Student: Which surface of the target, an ASCH domain-containing protein, does this minibinder cover?

Tutor: It covers a lysine-rich loop with exposed hydrophobic residues, a neighbouring strand surface bearing tyrosines and an arginine, and a greasy pocket between helices. All structures and binding effects here are computer predictions, not laboratory measurements.

Student: The target sequence is MSRSSNGSITLHPSPARVAGKTGSSEGAAGMLLFKKKFLPAIRAGDKTQTIRLWKWRMMRAGQRSYIPGAGYIRIDGVQEVAIDDLTDADALPDGFATAAALQAELQDIYGEKVAAGYKAFRVTFHLATEGDSTAKSSRGE

The starting binder, our first reference, is QPPYLRDLFKVVGDLLEEIDEDAYKEFLKDKEELFKEPGFANQPVTPYNKIQVINLFDYYLNSDKYI

Predicted structure:
């Protein structure tokens, strides 16, 4: 069993630089990887959330990202959470019937990272049909 | 070291084709979608996008470590 990393690994961007290089960071990299079993729910618009463990925030609201097997998304929010505080209502948009099921999956994938002081981030998103990564930070038109 | 993302994707594709035909088919679908983005394939390889492509390669071979 080799479930030691999450699907949103980007090397240690400094928080200050996440916003500064608009063209390169938004146009180049944002891939978000998911187990194949979640892809049908993502494609249907039923899974709109993932919980990622990072040492620092690695994504921002408004950012575009690509999900292999599902297409482009837009990030709606990135919110630090405590895994123990997740509710059944939190679990539904993640594709889980209950908080306990979501928490069990997170423990299975991320157990070592919790002990290592990683923070949990609730990443919310929706499927985007626009493929233009240079549409600028705000479609200013 | 490949200079552009299209070159890196070719290397990854050739490796996947040798290792796992089903993974290769999935990769080709995603490559097609990514390459629709104007300028994507022509981006120079950087440390950040190289890691993303390496993770993508690993993902096609072992997706169980993602949520």
């Amino acid at each position: 069993m080799s479930r030691s990393s999450n699907g949103s690994i980007t090397l240690h961007p400094s928080p200050a630089r996440v916003a500064g290089k608009t063209g390169s960071s938004e146009g180049a990299a944002g891939m978000l990887l998911f187990k194949k079993k979640f892809l049908p729910a993502i494609r249907a618009g039923d899974k709109t959330q993932t919980i990622r463990l990072w040492k620092w925030r690695m994504m921002r609201a408004g950012q575009r990202s690509y999900i292999p097997g599902a297409g482009y998304i837009r990030i709606d929010g990135v919110q630090e959470v405590a895994i123990d505080d997740l509710t059944d209502a939190d679990a539904l948009p993640d594709g889980f019937a209950t908080a306990a099921a979501l928490q069990a999956e997170l423990q299975d994938i991320y157990g070592e990272k919790v002990a290592a002081g990683y923070k949990a981030f609730r990443v919310t998103f929706h499927l985007a049909t626009e493929g233009d990564s240079t549409a600028k930070s705000s479609r200013g038109e | 070291q490949p200079p552009y993302l299209r070159d890196l994707f070719k290397v990854v594709g050739d490796l996947l084709e040798e290792i796992d035909e089903d993974a290769y088919k999935e990769f080709l679908k995603d490559k097609e979608e990514l390459f629709k983005e104007p300028g994507f394939a022509n981006q120079p390889v950087t440390p950040y996008n190289k890691i993303q492509v390496i993770n993508l390669f690993d993902y096609y071979l072992n997706s169980d470590k993602y949520i």

Do K25E, F27H and E33V push predicted affinity up or down? Binder Lys25 and Phe27 have no steady target contact, while Glu33 rests against target Tyr66.

Tutor: Up, the model predicts, so this variant becomes the reference. Val33 lies against both Tyr66 and Tyr72 of the target, and the other new residues make no lasting contact. Binder Ser63 gains target Lys36, while binder Tyr48 leaves target Leu11. A small nonpolar side chain plausibly suits those rings, though no mutation is tested alone.

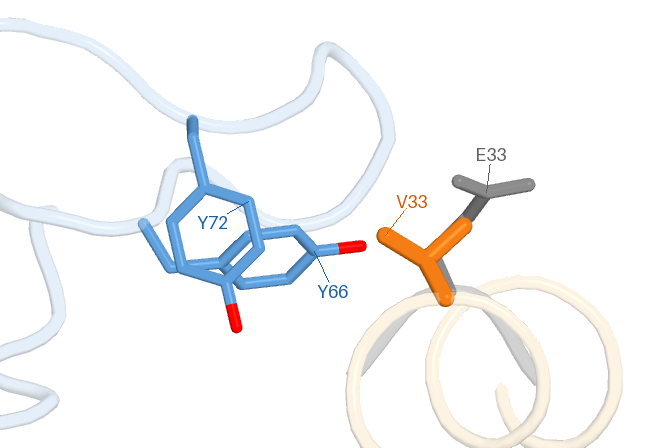
E33V beside target Tyr66 and Tyr72, with the old side chain gray, the new one orange and target residues blue. Dashes in these pictures mark polar contacts in a single prediction; the text follows the consensus of the predictions, so the two can differ.

Student: How would L34Q, E37R and Y48L change engagement? Binder Leu34 contacts target Tyr66, Glu37 forms a salt bridge with target Arg64, and Tyr48 grazes target Ser14.

Tutor: Predicted engagement weakens greatly, and no reliable binding arrangement emerges. Arginine would put a positive charge opposite target Arg64, and glutamine would make a hydrophobic contact polar. Either could be responsible.

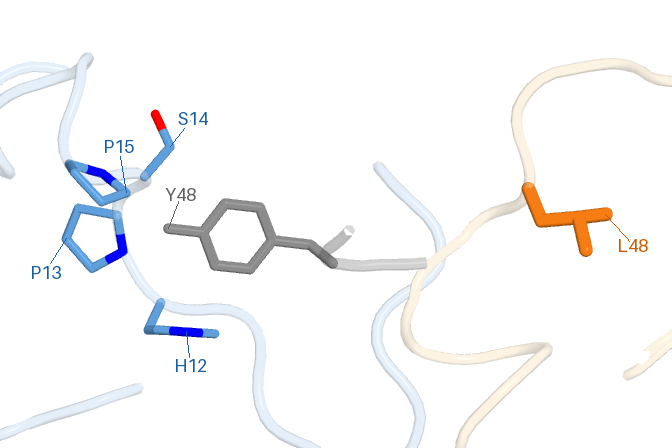
Y48L, overlaid on the reference pose, near target His12, Pro13, Ser14 and Pro15.

Student: Is the Y4T, N42D, Y59W variant predicted to bind more weakly or more strongly? Binder Tyr4 and Asn42 lack steady contacts. Tyr59 sits on target Leu33 and Phe34, hydrogen bonding to the latter's backbone.

Tutor: More strongly, by prediction, and it becomes the reference. The binder shifts, and Trp59 keeps that hydrogen bond while nestling against target Leu33, Lys36, Leu39 and Pro68. Binder Ser63 adds contact with target Lys35 and a hydrogen bond to the Lys36 backbone. The larger ring probably fills this patch better, since Thr4 and Asp42 still make no steady contact.

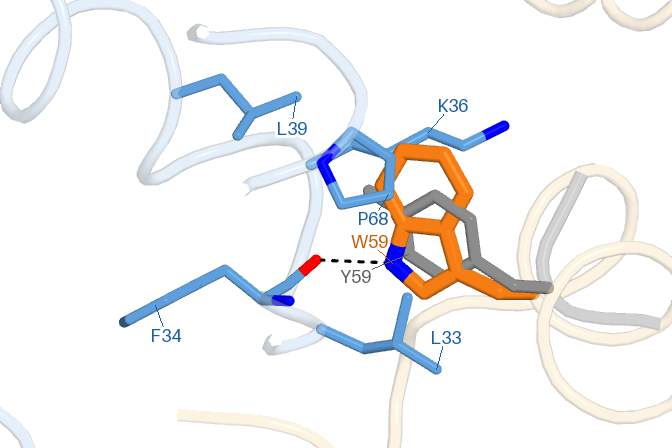
Y59W among target Leu33, Phe34, Lys36, Leu39 and Pro68.

Student: Do V33W, E37F and K65I raise or lower the predicted affinity? Binder Val33 touches target Tyr66 and Tyr72. Glu37 pairs with target Arg64 and hydrogen bonds to Tyr72 and Ser133, and Lys65 brushes target Ile109.

Tutor: They lower it sharply in the prediction, which finds no convincing placement. Phenylalanine cannot replace the glutamate's polar bonds, and two new aromatic rings may crowd the target's tyrosines.

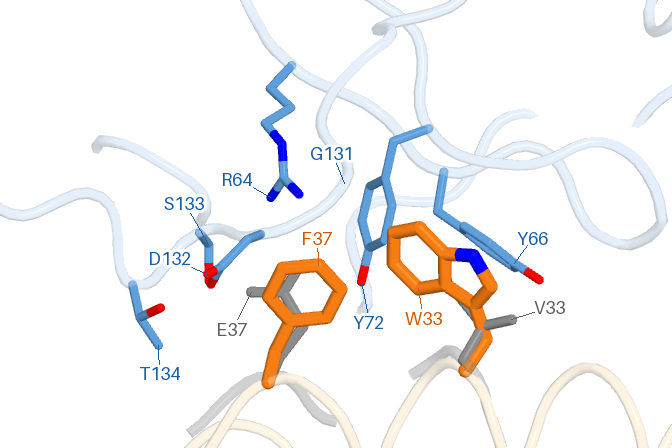
E37F and V33W, overlaid on the reference pose, near target Arg64, Tyr66, Tyr72 and Ser133.

Student: What do E17K, E21K and Y48E do to engagement? Binder Glu17 and Glu21 have no steady partners, and Tyr48 only skims target Ser25 and Glu26.

Tutor: Computed engagement is essentially unchanged, so the reference stays. Glu48 forms a salt bridge with target Arg17, the lysines find no partner, and binder Glu26 loses its packing against target Lys36. An exposed salt bridge may gain little because water competes for both charges.

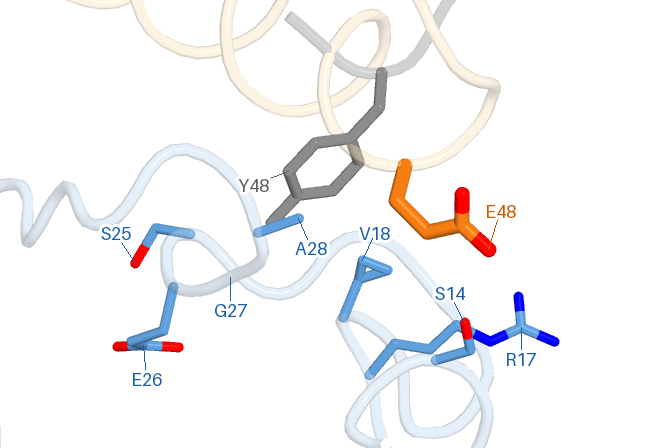
Y48E near target Ser14, Arg17, Ser25 and Glu26.

Student: Is the E26Q, E37R, Y60W variant expected to be weaker or stronger? Binder Glu26 has a salt bridge to target Lys36, Glu37 has one to target Arg64, and Tyr60's backbone hydrogen bonds to target Lys36.

Tutor: Much weaker, the model suggests. The binder moves, and Arg37 lies on target Tyr72 and bonds to the Gly27 backbone. Gln26 only grazes target Gly69, Trp60 hardly reaches target Lys36, and binder Asp30 loses its hydrogen bond to target Gly69. Giving up both salt bridges is a likely cause.

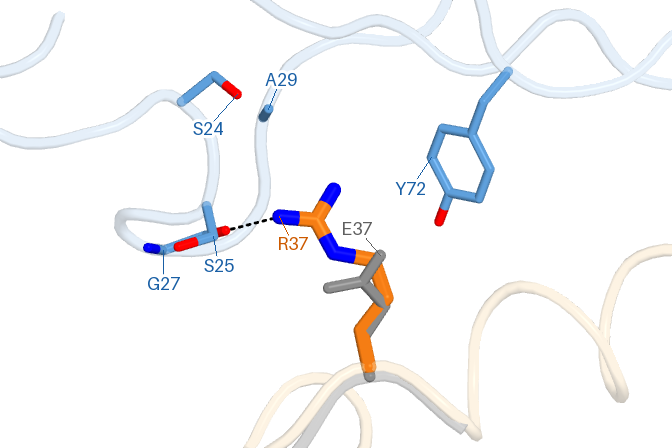
E37R, with the old binder overlaid on the new pose, near target Ser25, Gly27, Ala29 and Tyr72.

Student: Which way do N55Y, W59L and I67D move the computed affinity? Binder Asn55 brushes target Leu33, and Trp59 covers the patch around target Leu39 and Pro68. Ile67 occupies the pocket of target Phe38, Phe96, Glu105 and Leu106.

Tutor: Far down, as modelled. In a shifted pose, Tyr55 gains target Met1, Leu11 and Leu33, but Leu59 holds only a backbone hydrogen bond to target Lys36. Asp67 leaves the pocket and skims target Lys37. Presumably leucine is too small for the patch, and a carboxylate is unwelcome in a greasy pocket beside Glu105.

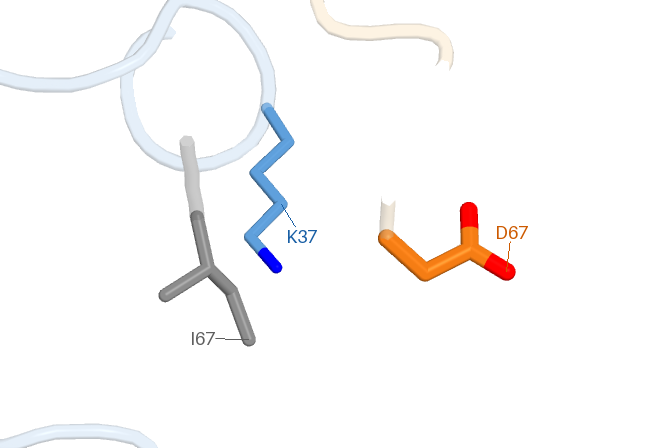
I67D, with the old binder overlaid on the new pose, near target Lys37.

Student: How does engagement respond to Q43E, N55G and I67L? Binder Gln43 and Asn55 lightly touch target Ala28 and Leu33 respectively, and Ile67 is in its pocket.

Tutor: It is predicted to stay about level, and we keep the reference. The binder repositions, with Leu67 against target Arg52 and Ile109. Glu43 and binder Phe40 settle on target Ala28, Gly55 grazes target Ile9 and Leu33, and binder Ser63 loses contacts with the lysine loop. Gains may offset losses, and leucine retains a hydrophobic tip.

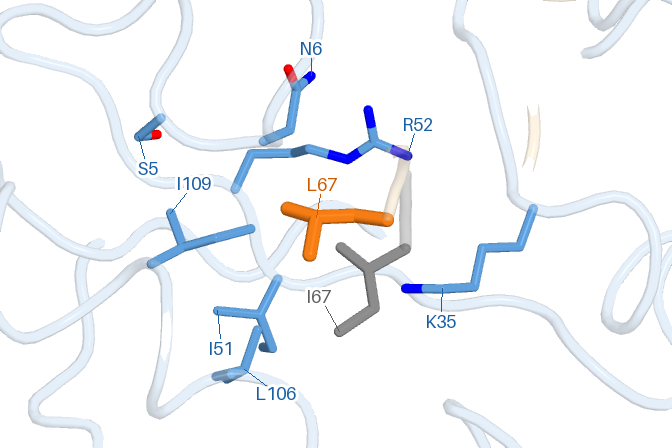
I67L near target Ile51, Arg52, Leu106 and Ile109.

Student: Are D30E, K65T and I67A predicted to make a weaker or stronger binder? Binder Asp30 lies on target Tyr66 and Pro68, hydrogen bonding to Tyr66 and the Gly69 backbone. Lys65 brushes target Ile109, and Ile67 fills the pocket.

Tutor: Weaker is the prediction. The pose shifts, though Glu30 preserves both hydrogen bonds, and Thr65 touches target Leu33 and bonds to the Phe34 and Lys35 backbone. Ala67 still meets target Phe38 and Phe96 but no longer Glu105 or Leu106. An underfilled pocket may outweigh the added bonds.

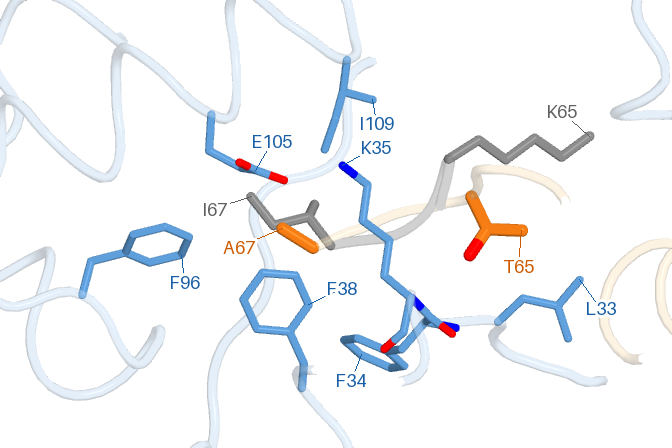
I67A and K65T near target Leu33, Phe34, Lys35, Phe38 and Phe96.

Student: Does modelled affinity rise or fall with E26K, E37K and Q52N? Binder Glu26 and Glu37 pair with target Lys36 and Arg64, while Gln52 skims target Gly27, Ala29 and Met31.

Tutor: Predicted affinity falls steeply, leaving no trustworthy pose. Both salt bridges would become encounters between positive charges, which probably matters more than shortening a marginal glutamine.

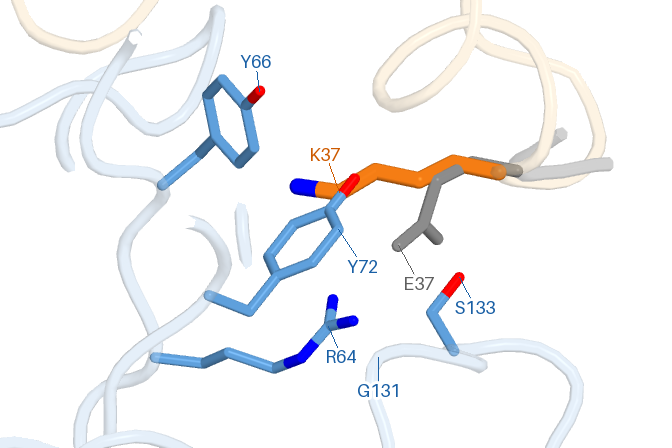
E37K, overlaid on the reference pose, near target Arg64, Tyr66, Tyr72 and Ser133.

Student: How would L34E, Y60K and D64E affect engagement? Binder Leu34 leans on target Tyr66, and the backbones of Tyr60 and Asp64 hydrogen bond to target Lys36 and Lys35.

Tutor: They weaken it severely in the model, which cannot place the binder with confidence. Glutamate may sit poorly against the tyrosine ring, and Lys60 would add positive charge near the target's lysines.

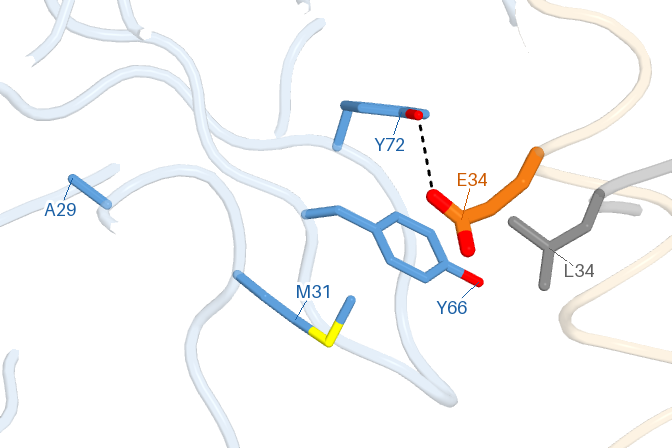
L34E near target Ala29, Met31, Tyr66 and Tyr72.

Student: Is predicted binding weaker or stronger with Y48F, K65P and Y66A? Binder Tyr48 and Lys65 make only glancing contacts, while the binder's own Tyr66 rests on target Leu33 and Phe34.

Tutor: Weaker, according to the prediction. In a shifted pose, Phe48 meets target Thr22 and Ser25, but Ala66 has no steady contact and Pro65 only grazes target Lys35. Binder Ser63 also loses its hydrogen bond. Removing the aromatic ring likely costs packing, and proline may constrain the tail.

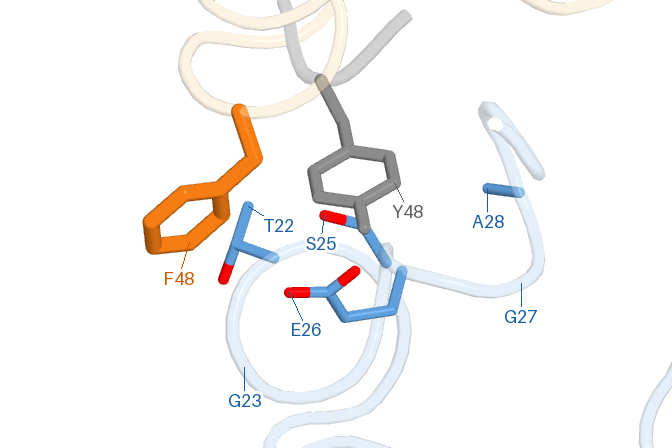
Y48F near target Thr22, Gly23, Ser25 and Glu26.

Student: Do E37R, F40Y and L56V send the expected affinity up or down? Binder Glu37 pairs with target Arg64, Phe40 has no steady contact, and Leu56 sits against target Met31 and Pro68.

Tutor: The prediction is far down, without a dependable pose. Charge reversal opposite target Arg64 is again suspect, though the shorter valine could also leave a gap.

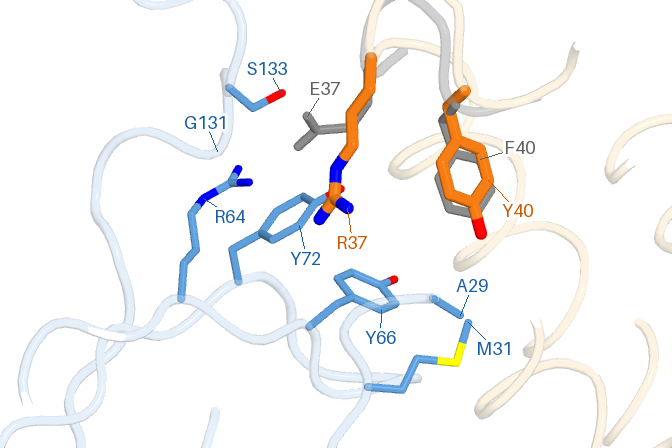
E37R and F40Y, overlaid on the reference pose, near target Met31, Arg64, Tyr66 and Tyr72.

Student: What happens to engagement with N55Y, W59E and I67Y? Binder Asn55 skims target Leu33, Trp59 covers its largely nonpolar patch, and Ile67 sits in the pocket.

Tutor: Modelled engagement drops drastically, and the binder's position becomes uncertain. Glutamate would replace a broad ring with a charge, and tyrosine may be too bulky for the pocket.

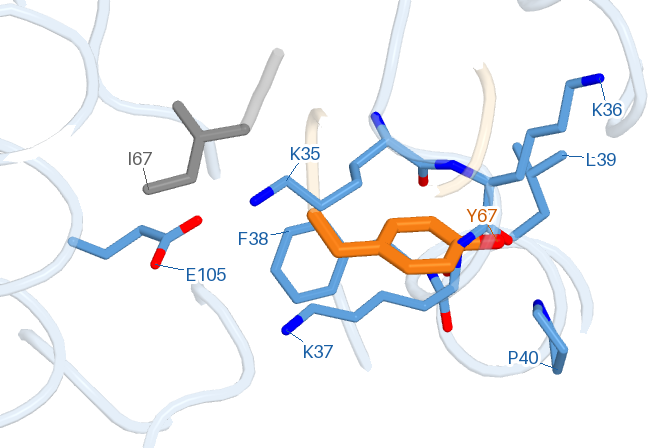
I67Y, overlaid on the reference pose, near target Lys37, Phe38, Leu39 and Glu105.

Student: Is the F9I, L34I, I67L variant predicted to be weaker or stronger? Binder Phe9 grazes target Met31, Leu34 contacts target Tyr66, and Ile67 holds the pocket.

Tutor: Much weaker, the model predicts. Leu67 stays in the pocket and adds target Ile109, but Ile34 scarcely reaches target Tyr66 and Ile9 has no steady contact. The pose shifts, and binder Tyr60 and Ser63 lose their hydrogen bonds to target Lys36. Since Leu67 was tolerated in another variant, I suspect the other mutations, perhaps through altered helix packing.

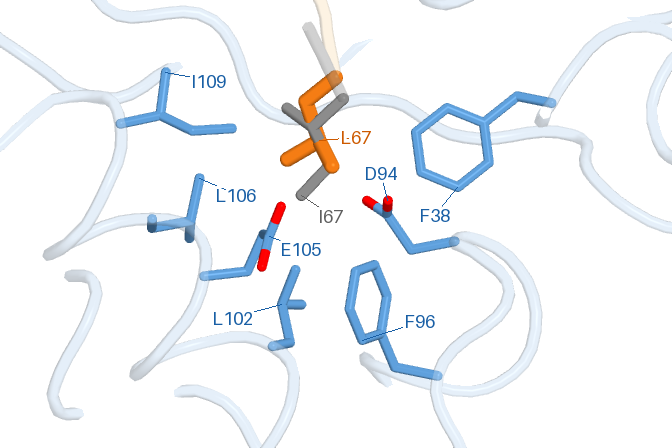
I67L among target Phe38, Phe96, Glu105, Leu106 and Ile109.

Student: Do V33E, E37G and S63P push computed affinity up or down? Binder Val33 touches target Tyr66 and Tyr72, and Glu37 pairs with target Arg64. Ser63 lies against target Lys35 and Lys36, bonding to the latter's backbone.

Tutor: Steeply down, by prediction. The binder shifts, Glu33 retains only target Tyr66, and Gly37 has no steady partner. Pro63 touches target Lys36 but cannot donate a hydrogen bond. Glycine introduces no repulsion, so simply losing the glutamate's bonds may be costly.

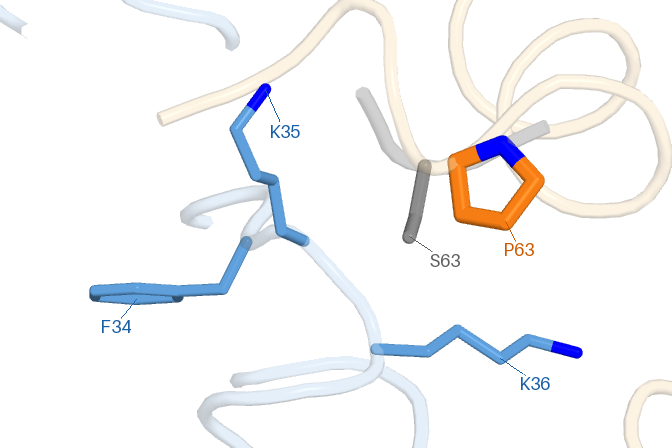
S63P beside target Phe34, Lys35 and Lys36.

Student: Which design is best overall?

Tutor: The one carrying K25E, F27H, E33V, Y4T, N42D and Y59W. It is predicted to bind far better than the start, with a confidently modelled interface.

Its sequence is QPPTLRDLFKVVGDLLEEIDEDAYEEHLKDKEVLFKEPGFADQPVTPYNKIQVINLFDWYLNSDKYI

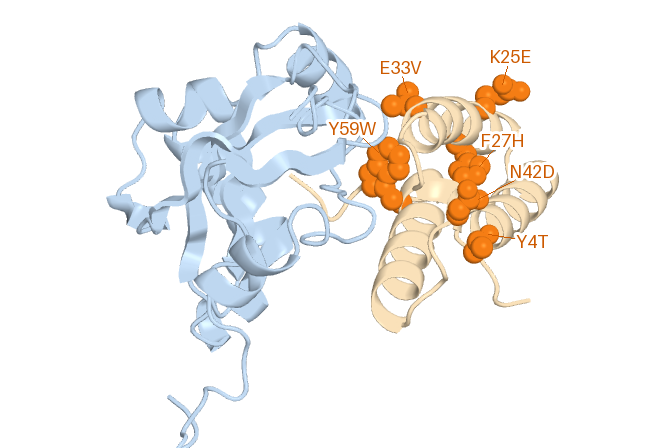
The final complex, with the target pale blue, the binder pale orange and side chains that differ from the start as orange spheres.

Student: So what does this target want from a binder?

Tutor: The predictions favor acidic residues facing its positive charges: Glu26 opposite target Lys36, and especially Glu37 opposite target Arg64. Every variant replacing Glu37 fares far worse, though each carries other mutations too.

Over target Tyr66 and Tyr72, they favor compact nonpolar Val33 and Leu34, with Asp30 supplying hydrogen bonds alongside. Around the lysine loop, they favor Leu56, a broad Trp59, the binder's aromatic Tyr66, and hydrogen bonds from Ser63 and the backbones of Tyr60 and Asp64. The pocket at target Phe38 and Phe96 appears to suit a medium aliphatic side chain such as Ile67.

They argue against positive charge at binder positions 26 and 37, polar replacements for Leu34, shrinking Trp59 or Tyr66, and a tiny, charged or bulky residue at position 67.